The starting design is an 80-residue minibinder against the probable L-asparaginase (ansA) of Deinococcus radiodurans. All structures and binding outcomes here are computed predictions, and none comes from an assay.

Target sequence: MPASLPRLALIHTGGTIASRPSPDGRGLTPQTPPALPGLEGVQVSEHQPFNLPSPHVTPAHMQQLAHLIEQLAGGHDAVVVTHGTDTLEETAFFLHLCLPAGLPVVLTGSMRHAEEVSWDGPGNLLDAAQVALCPQTAGRGPLVVFGGDIFDARTVTKVHTSAVDAFGGYPGPIGRIDRTAAGPQVHYFARPEPRPTFRPVTLERRVEILYAYAGWQGEGYAGALERADGLVIAALGTGNLPPELLPLIAATDKPVVLATRTHAGPILPVYGYAGGGATLVEAGAIPASFLNAHKARLLLLVLLNLGASREDIRRVFTQGVF

Starting binder sequence: SKVTITLRVDSPEEARKILWEIIFLAYKYGAEIEFYIRNGKVVFWIRVNDPEEAERIAEEIKKLAEELGLKVEVEVREKE

Co-folded model of the target and the binder:
């Protein structure tokens, strides 16, 4: 029997894709979301839970978005989310943690606004919709589509401030969409993997990030630890810190997660000098695996709001249960 | 075809004792897992494709609950 038309939920949240220069010349301001170009044979519903530049998006907004997506799941075959690019990867990862993998969810945005020559909004939006509706996308959880590349939410990151191909990450895209004379072609390089869905009731716990640098002696650590239920440190290289941090980390029962300020690669706690990663882990620090600092923060936030112990948190991060 | 293991635990406090072990067990088998509170009980849904793995998971859950002294209900249902 012929299938009914696919149903796509298009959720707008803001960003450059929904912005244009103000008439008074003061910069970009939020405007009407872009229309979905050239997608025939698809029933589209449109939703706008909020309209924010991505620096204004919070984990509470991400949870609101997850809730809306779950409400829409029964009536739709796929979801596309438009989002500002500065925090898009954080929203994608939050949705990855907190939504079941069954319903395709694709996030995208633009680096250029509608009045720029060769603006990327329509292409990214059409690609996202076509990826979201592709049968091979089912079961992969939330994805980011940008410039024809398809990215896993765990690894995708914005790697350039202004280039139209601003998204990357290690190890790179998991697939690609290309337009051909016969229509769009979607190719995946990896199979979908099962993973847990985490469902915190609230997001009231606090997680702060500290950034290591040459000559850092732990400035700000005591205050951050006092305010927060857990910390993430963007550490040096494979997870090393100045020696002053070692006794500080040893002295707390709160989780302290080591991510790296390096652009790519996992925490490898192999150095034995004071403040070397091996000594920090021995003192109780938790390696973030391959997650960058702001994704490690989101995972830690979710786990703390689920009442995870420090040992449970360590097991999730080190066994990669996400 | 999916097989669903449903685990019901009498209270959130008892569920906390077993929650992370159930999450890690599900991960070991490559299973999807969700949980929520319903009528004062916590319910876990664990989904796998292989009925034999579902039975092994259910058996491991029952053993773990016994070791922890928890009263749980475990039900295995095939899809649809």

The binder meets the target with its first helix and second strand. On the helix, Trp20 nestles among the target's Phe198, Leu303, Leu306, Ala308, Asp312 and Val316, and Glu21 forms a salt bridge with Arg315. Ile23 touches Pro196, Phe24 lies against Arg315, Val316 and Val321, and Tyr27 also meets Val321. On the strand, Ile33, Glu34 and Phe35 run beside the target loop from Pro196 to Arg199, with Phe35 reaching Leu306. Throughout, residues numbered above 80 are the target's, and the rest are the binder's unless stated otherwise.

Ile23 rests on Pro196, and Glu34 pairs with Arg199. Does Ile23Phe + Glu34Tyr weaken binding?

Yes, it is predicted to, so the starting design remains the baseline. The candidate has no reliable pose. Crowding at Pro196 or loss of the salt bridge could be responsible.

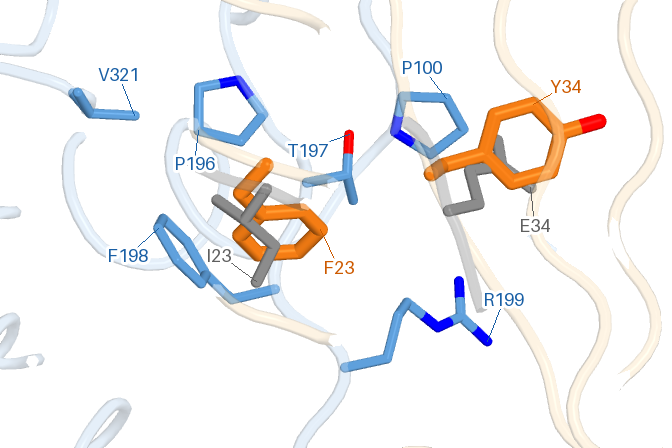
Ile23Phe + Glu34Tyr near Pro196 and Arg199, with old side chains gray, new ones orange and target residues blue. Each close-up shows one of several predicted models, with close polar atoms joined by dashes; the text counts only contacts that most of the models share.

Leu19 on the helix grazes Leu306, and Gly30 in a loop grazes Pro194. If I introduce Leu19Val + Gly30Leu, does binding go down?

No, predicted binding holds about steady, and the baseline stays. The candidate's placement is too uncertain to say what either new side chain does.

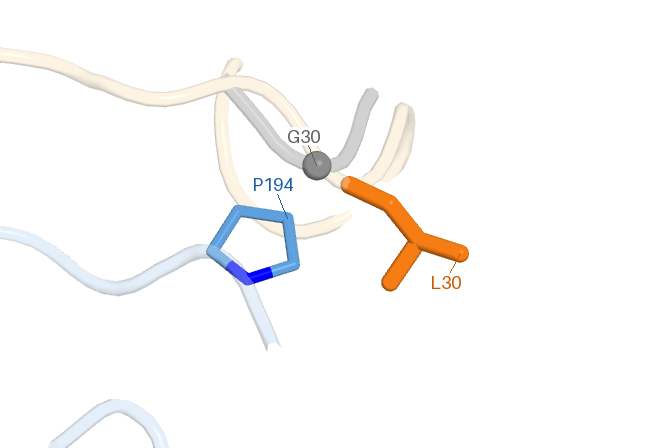
Gly30Leu beside the target's Pro194.

On the helix, Tyr27 leans on Val321, while Lys28 has no lasting contact. Would Tyr27Trp + Lys28Glu disrupt binding to the target?

No, it enhances predicted binding and becomes the baseline. Trp27 spans Pro196, Gly320 and Val321, and Glu28 brushes Arg315. Elsewhere, Glu34 meets Pro100, and Tyr36 lies against Arg199 and hydrogen-bonds to it. The larger ring may help by bridging two target loops, though the charge reversal could also contribute.

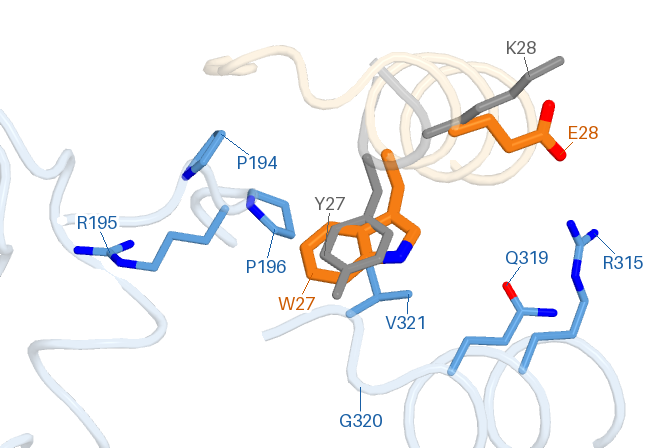
Tyr27Trp + Lys28Glu with Pro196, Arg315, Gly320 and Val321.

Leu7 on the first strand has no regular target partner, while Ile33 touches Pro196 and shares a backbone hydrogen bond with Thr197. Does Leu7Phe + Ile33Val weaken binding?

Yes, the predicted loss is large, and the baseline is kept. No dependable pose emerges, so the contacts cannot explain the result.

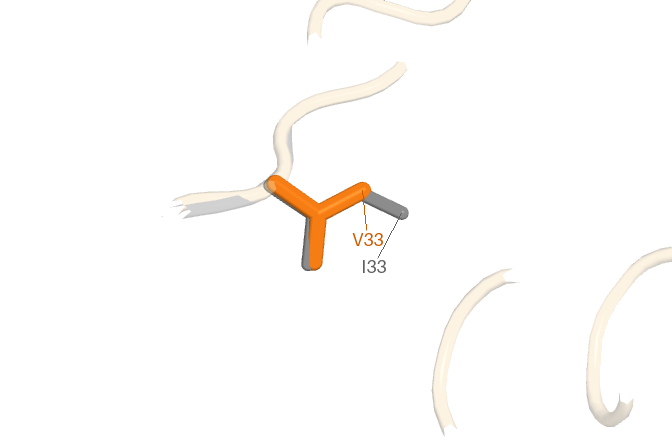
Ile33Val, with the baseline binder laid onto the candidate's pose.

The strand's Glu34 now sits against Pro100. If I introduce Glu34Gln, does binding go down?

No, it holds roughly steady in the model, and the mutation is not adopted. Gln34 keeps Pro100 and hydrogen-bonds to Arg199, Trp20 bonds to the backbone of Leu306, and Ile23 reaches Phe198. Tyr36 lets go of Arg199, however, so gains and losses may cancel.

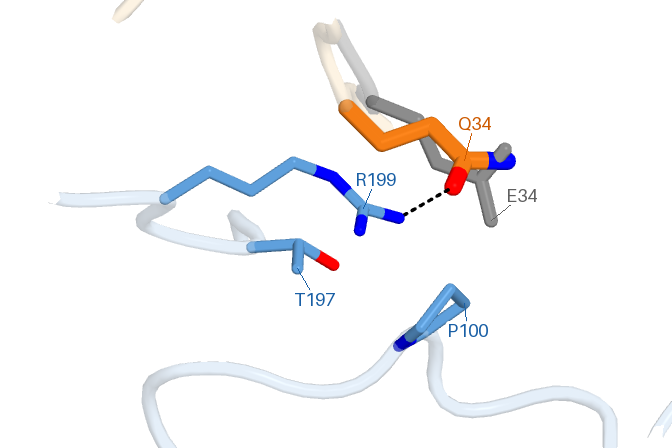
Glu34Gln with Pro100, Thr197 and Arg199.

Along the strand, Ala31 skims Pro194, Ile33 engages Pro196 and Thr197, and Tyr36 holds Arg199. Would Ala31Phe + Ile33Ser + Tyr36Trp disrupt binding?

Yes, predicted binding suffers, and the candidate is dropped. Phe31 still only skims Pro194, Ser33 keeps the backbone bond but loses Pro196, and Trp36 hardly reaches Arg199. Glu34 also leaves Pro100 and comes near the like-charged Glu70 of the target. A looser fit along the loop is a plausible cause, with no single mutation clearly to blame.

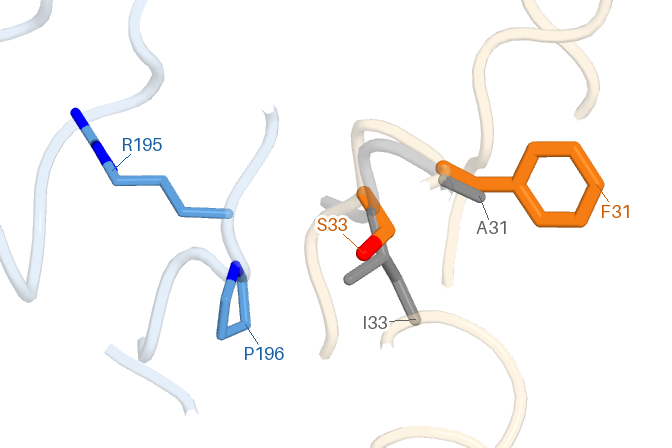
Ala31Phe + Ile33Ser beside Arg195 and Pro196.

Arg8 on the first strand makes no stable contact, Gly30 grazes Pro194, and Glu34 touches Pro100. Does Arg8Lys + Gly30Asn + Glu34Gln weaken binding?

No, it strengthens predicted binding, and all three mutations are carried forward. Asn30 settles against Pro194, while Gln34 touches Pro100 and Thr197 and hydrogen-bonds to Arg199 in place of Tyr36. Glu32 eases off Pro194. Since Glu34Gln alone changes little, Asn30 may supply the difference, although Lys8, still without a contact, could act indirectly.

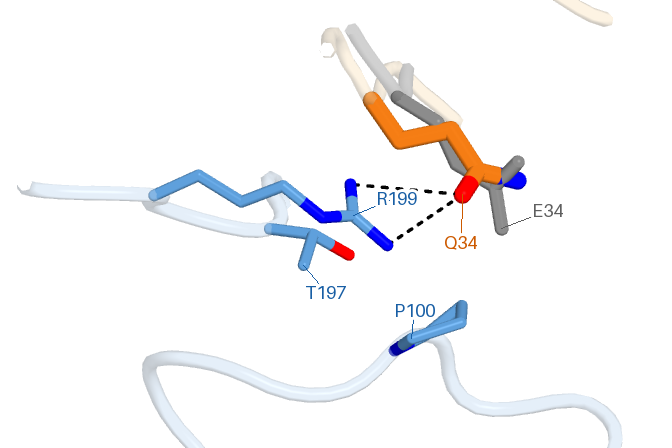
Glu34Gln among the target's Pro100, Thr197 and Arg199.

Trp20 fills the patch around Phe198, Leu303 and Leu306, and Ile33 covers Pro196. Phe35 lies against Phe198, Arg199 and Leu306, with a backbone hydrogen bond to Arg199. If I introduce Trp20Met + Ile33Lys + Phe35Asp, does binding go down?

Yes, computed binding drops sharply, and the baseline stands. There is no trustworthy pose, but removing two aromatic rings and bringing charges to a largely nonpolar surface probably undermines the center of the interface.

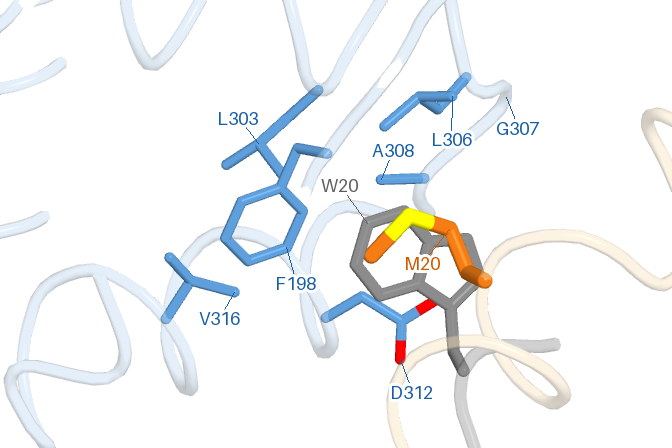
Trp20Met with Phe198, Leu303, Leu306 and Val316.

On the helix, Arg16 brushes Leu306 and Gly307, and Leu19 brushes Leu306. The strand's Phe35 presses on Phe198, Arg199 and Leu306. Would Arg16Asn + Leu19Asp + Phe35Glu disrupt binding?

Yes, modelled binding is severely disrupted, and none of these mutations is kept. Asn16 and Asp19 lose touch with the target, and Glu35 retains only the backbone bond. Acidic groups are likely poor replacements for nonpolar ones beside Leu306.

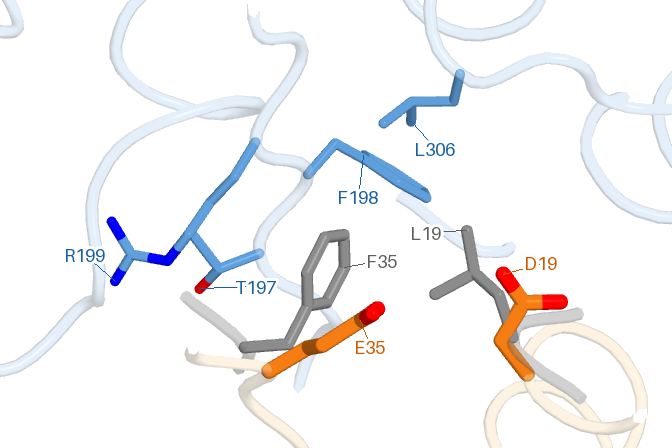
Leu19Asp + Phe35Glu near Phe198, Arg199 and Leu306.

In the baseline, Glu28 forms a salt bridge with Arg315, and Ile33 engages Pro196 and Thr197. Leu7 and the loop residues Lys71 and Glu73 have no lasting contacts. Does Leu7Phe + Glu28Arg + Ile33Val + Lys71Glu + Glu73Thr weaken binding?

No, it is predicted to strengthen it, making this the new baseline. Val33 preserves both interactions, the other four new residues have no steady target partner, and Trp20 gains Val316. The contacts hardly explain the improvement, since a salt bridge disappears. Leu7Phe + Ile33Val fares badly as a pair alone, so its effect seems to depend on the surrounding sequence.

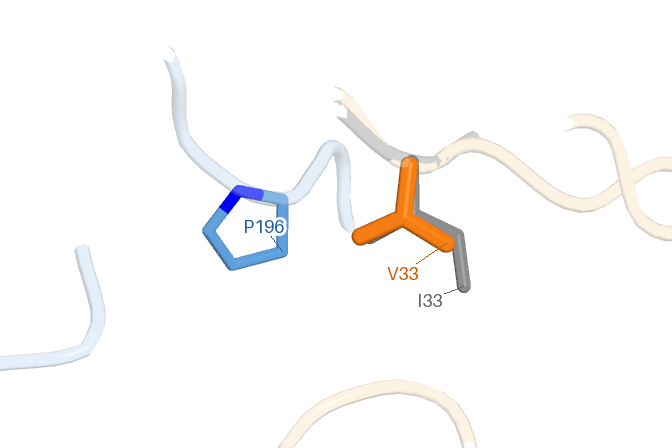
Ile33Val beside the target's Pro196.

Glu32 on the strand lightly touches Ala101, Pro194 and Arg195. If I introduce Glu32Trp, does binding go down?

No, predicted binding stays about level, and the baseline is unchanged. Trp32 lies against all three residues plus Glu193, but Trp20 loses Val316 and Trp27 loses Pro196. Extra contact at the edge apparently trades against the fit of the helix.

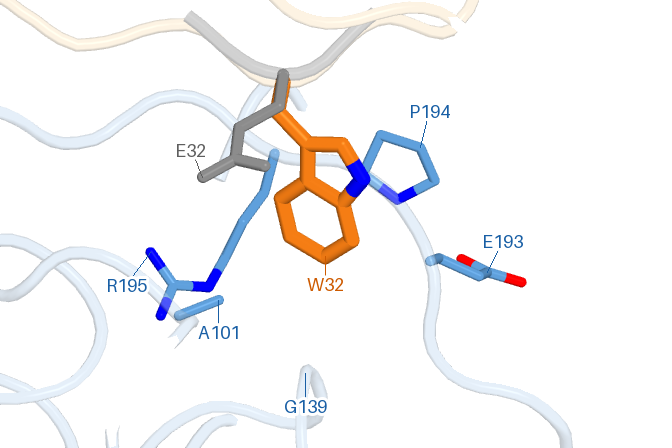
Glu32Trp with Ala101, Glu193, Pro194 and Arg195.

Arg28 has no stable contact, Asn30 rests on Pro194, and Ala31 skims that same proline. Would Arg28Lys + Asn30Gly + Ala31Val disrupt binding?

Yes, binding is expected to weaken, so the candidate is set aside. Lys28 finds no partner, and Gly30 and Val31 only graze Pro194. Trp27 gains Arg195, but Ile23 and Phe35 lose Phe198, Phe35 loses its backbone bond, and Glu21 nears the like-charged Asp312. Changes around this turn may shift the wider interface.

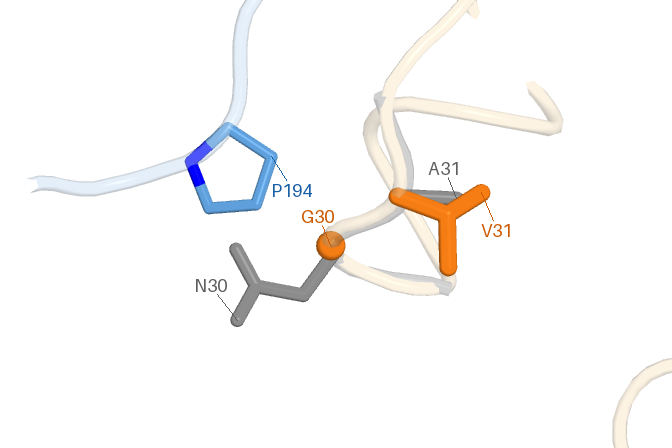
Asn30Gly + Ala31Val beside Pro194.

With Arg28 free and Asn30 on Pro194, Phe35 sits against Phe198, Arg199 and Leu306. Does Arg28Lys + Asn30Gly + Phe35Met weaken binding?

Yes, by a large predicted margin, and the baseline remains. Lys28 stays free, Gly30 scarcely meets Pro194, and Met35 keeps only the backbone bond. Arg16 gains a hydrogen bond to the Leu306 backbone, but Ile23, Phe24 and Trp27 lose contacts. The previous candidate shares two of these mutations and suffers less, suggesting that flexible methionine, though nonpolar, cannot replace the flat ring.

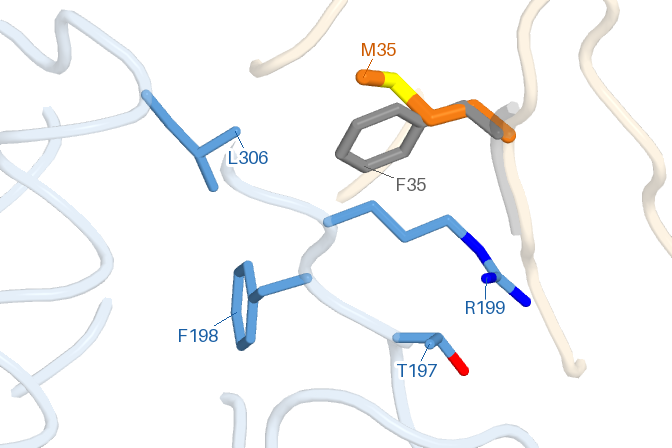
Phe35Met with Thr197, Phe198, Arg199 and Leu306.

Trp27 spans Pro196, Gly320 and Val321, and Asn30 touches Pro194. If I introduce Trp27Asn + Asn30Tyr, does binding go down?

No, computed binding is about the same, and the baseline is retained. Asn27 keeps only Val321, Trp20 loses Val316, and Ile23 loses Phe198. Tyr30 lies on Pro194 and Tyr36 meets Arg199, which may compensate.

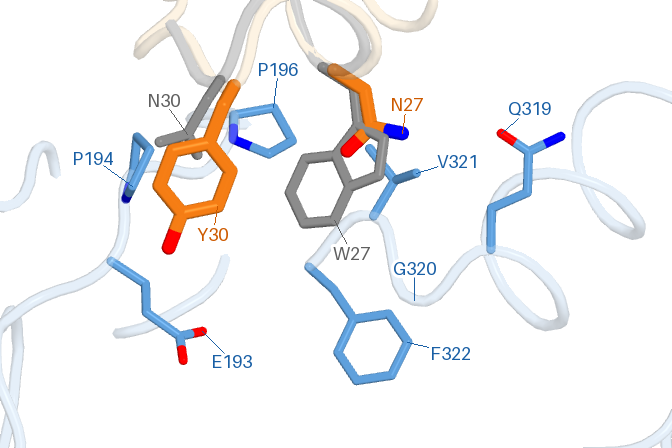
Trp27Asn + Asn30Tyr with Pro194, Pro196, Gly320 and Val321.

The best design overall is the start with Leu7Phe + Arg8Lys + Tyr27Trp + Lys28Arg + Gly30Asn + Ile33Val + Glu34Gln + Lys71Glu + Glu73Thr. Its predicted binding is far better than the start's, with moderate confidence in the modelled interface.

Final binder sequence: SKVTITFKVDSPEEARKILWEIIFLAWRYNAEVQFYIRNGKVVFWIRVNDPEEAERIAEEIKKLAEELGLEVTVEVREKE

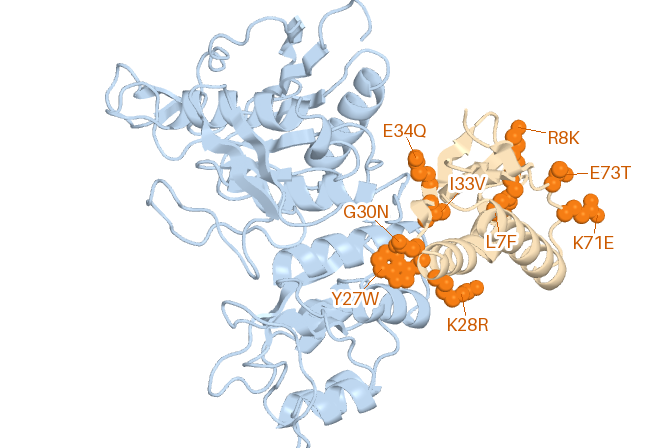
The final complex, with the target pale blue, the binder pale orange and side chains that differ from the start as orange spheres.

What does this target want from a binder?

The predictions favor aromatic rings, Trp20 and Phe35, on the nonpolar patch around Phe198 and Leu306, supported by Ile23, Phe24 and the Glu21 salt bridge to Arg315. Along the strand, they favor valine or isoleucine at 33, depending on context, to cover Pro196 while the backbone pairs with Thr197. Glutamine at 34 suits Arg199 but brings no clear gain alone. Trp27 across Pro196 and Val321 and a side chain at 30 that reaches Pro194 both accompany improvements, though these positions tolerate some change.

The predictions disfavor candidates with acids or methionine at 35, serine or lysine at 33, or methionine at 20. Each of these appears only alongside other mutations, and the most consistent warning is against removing the ring of Phe35.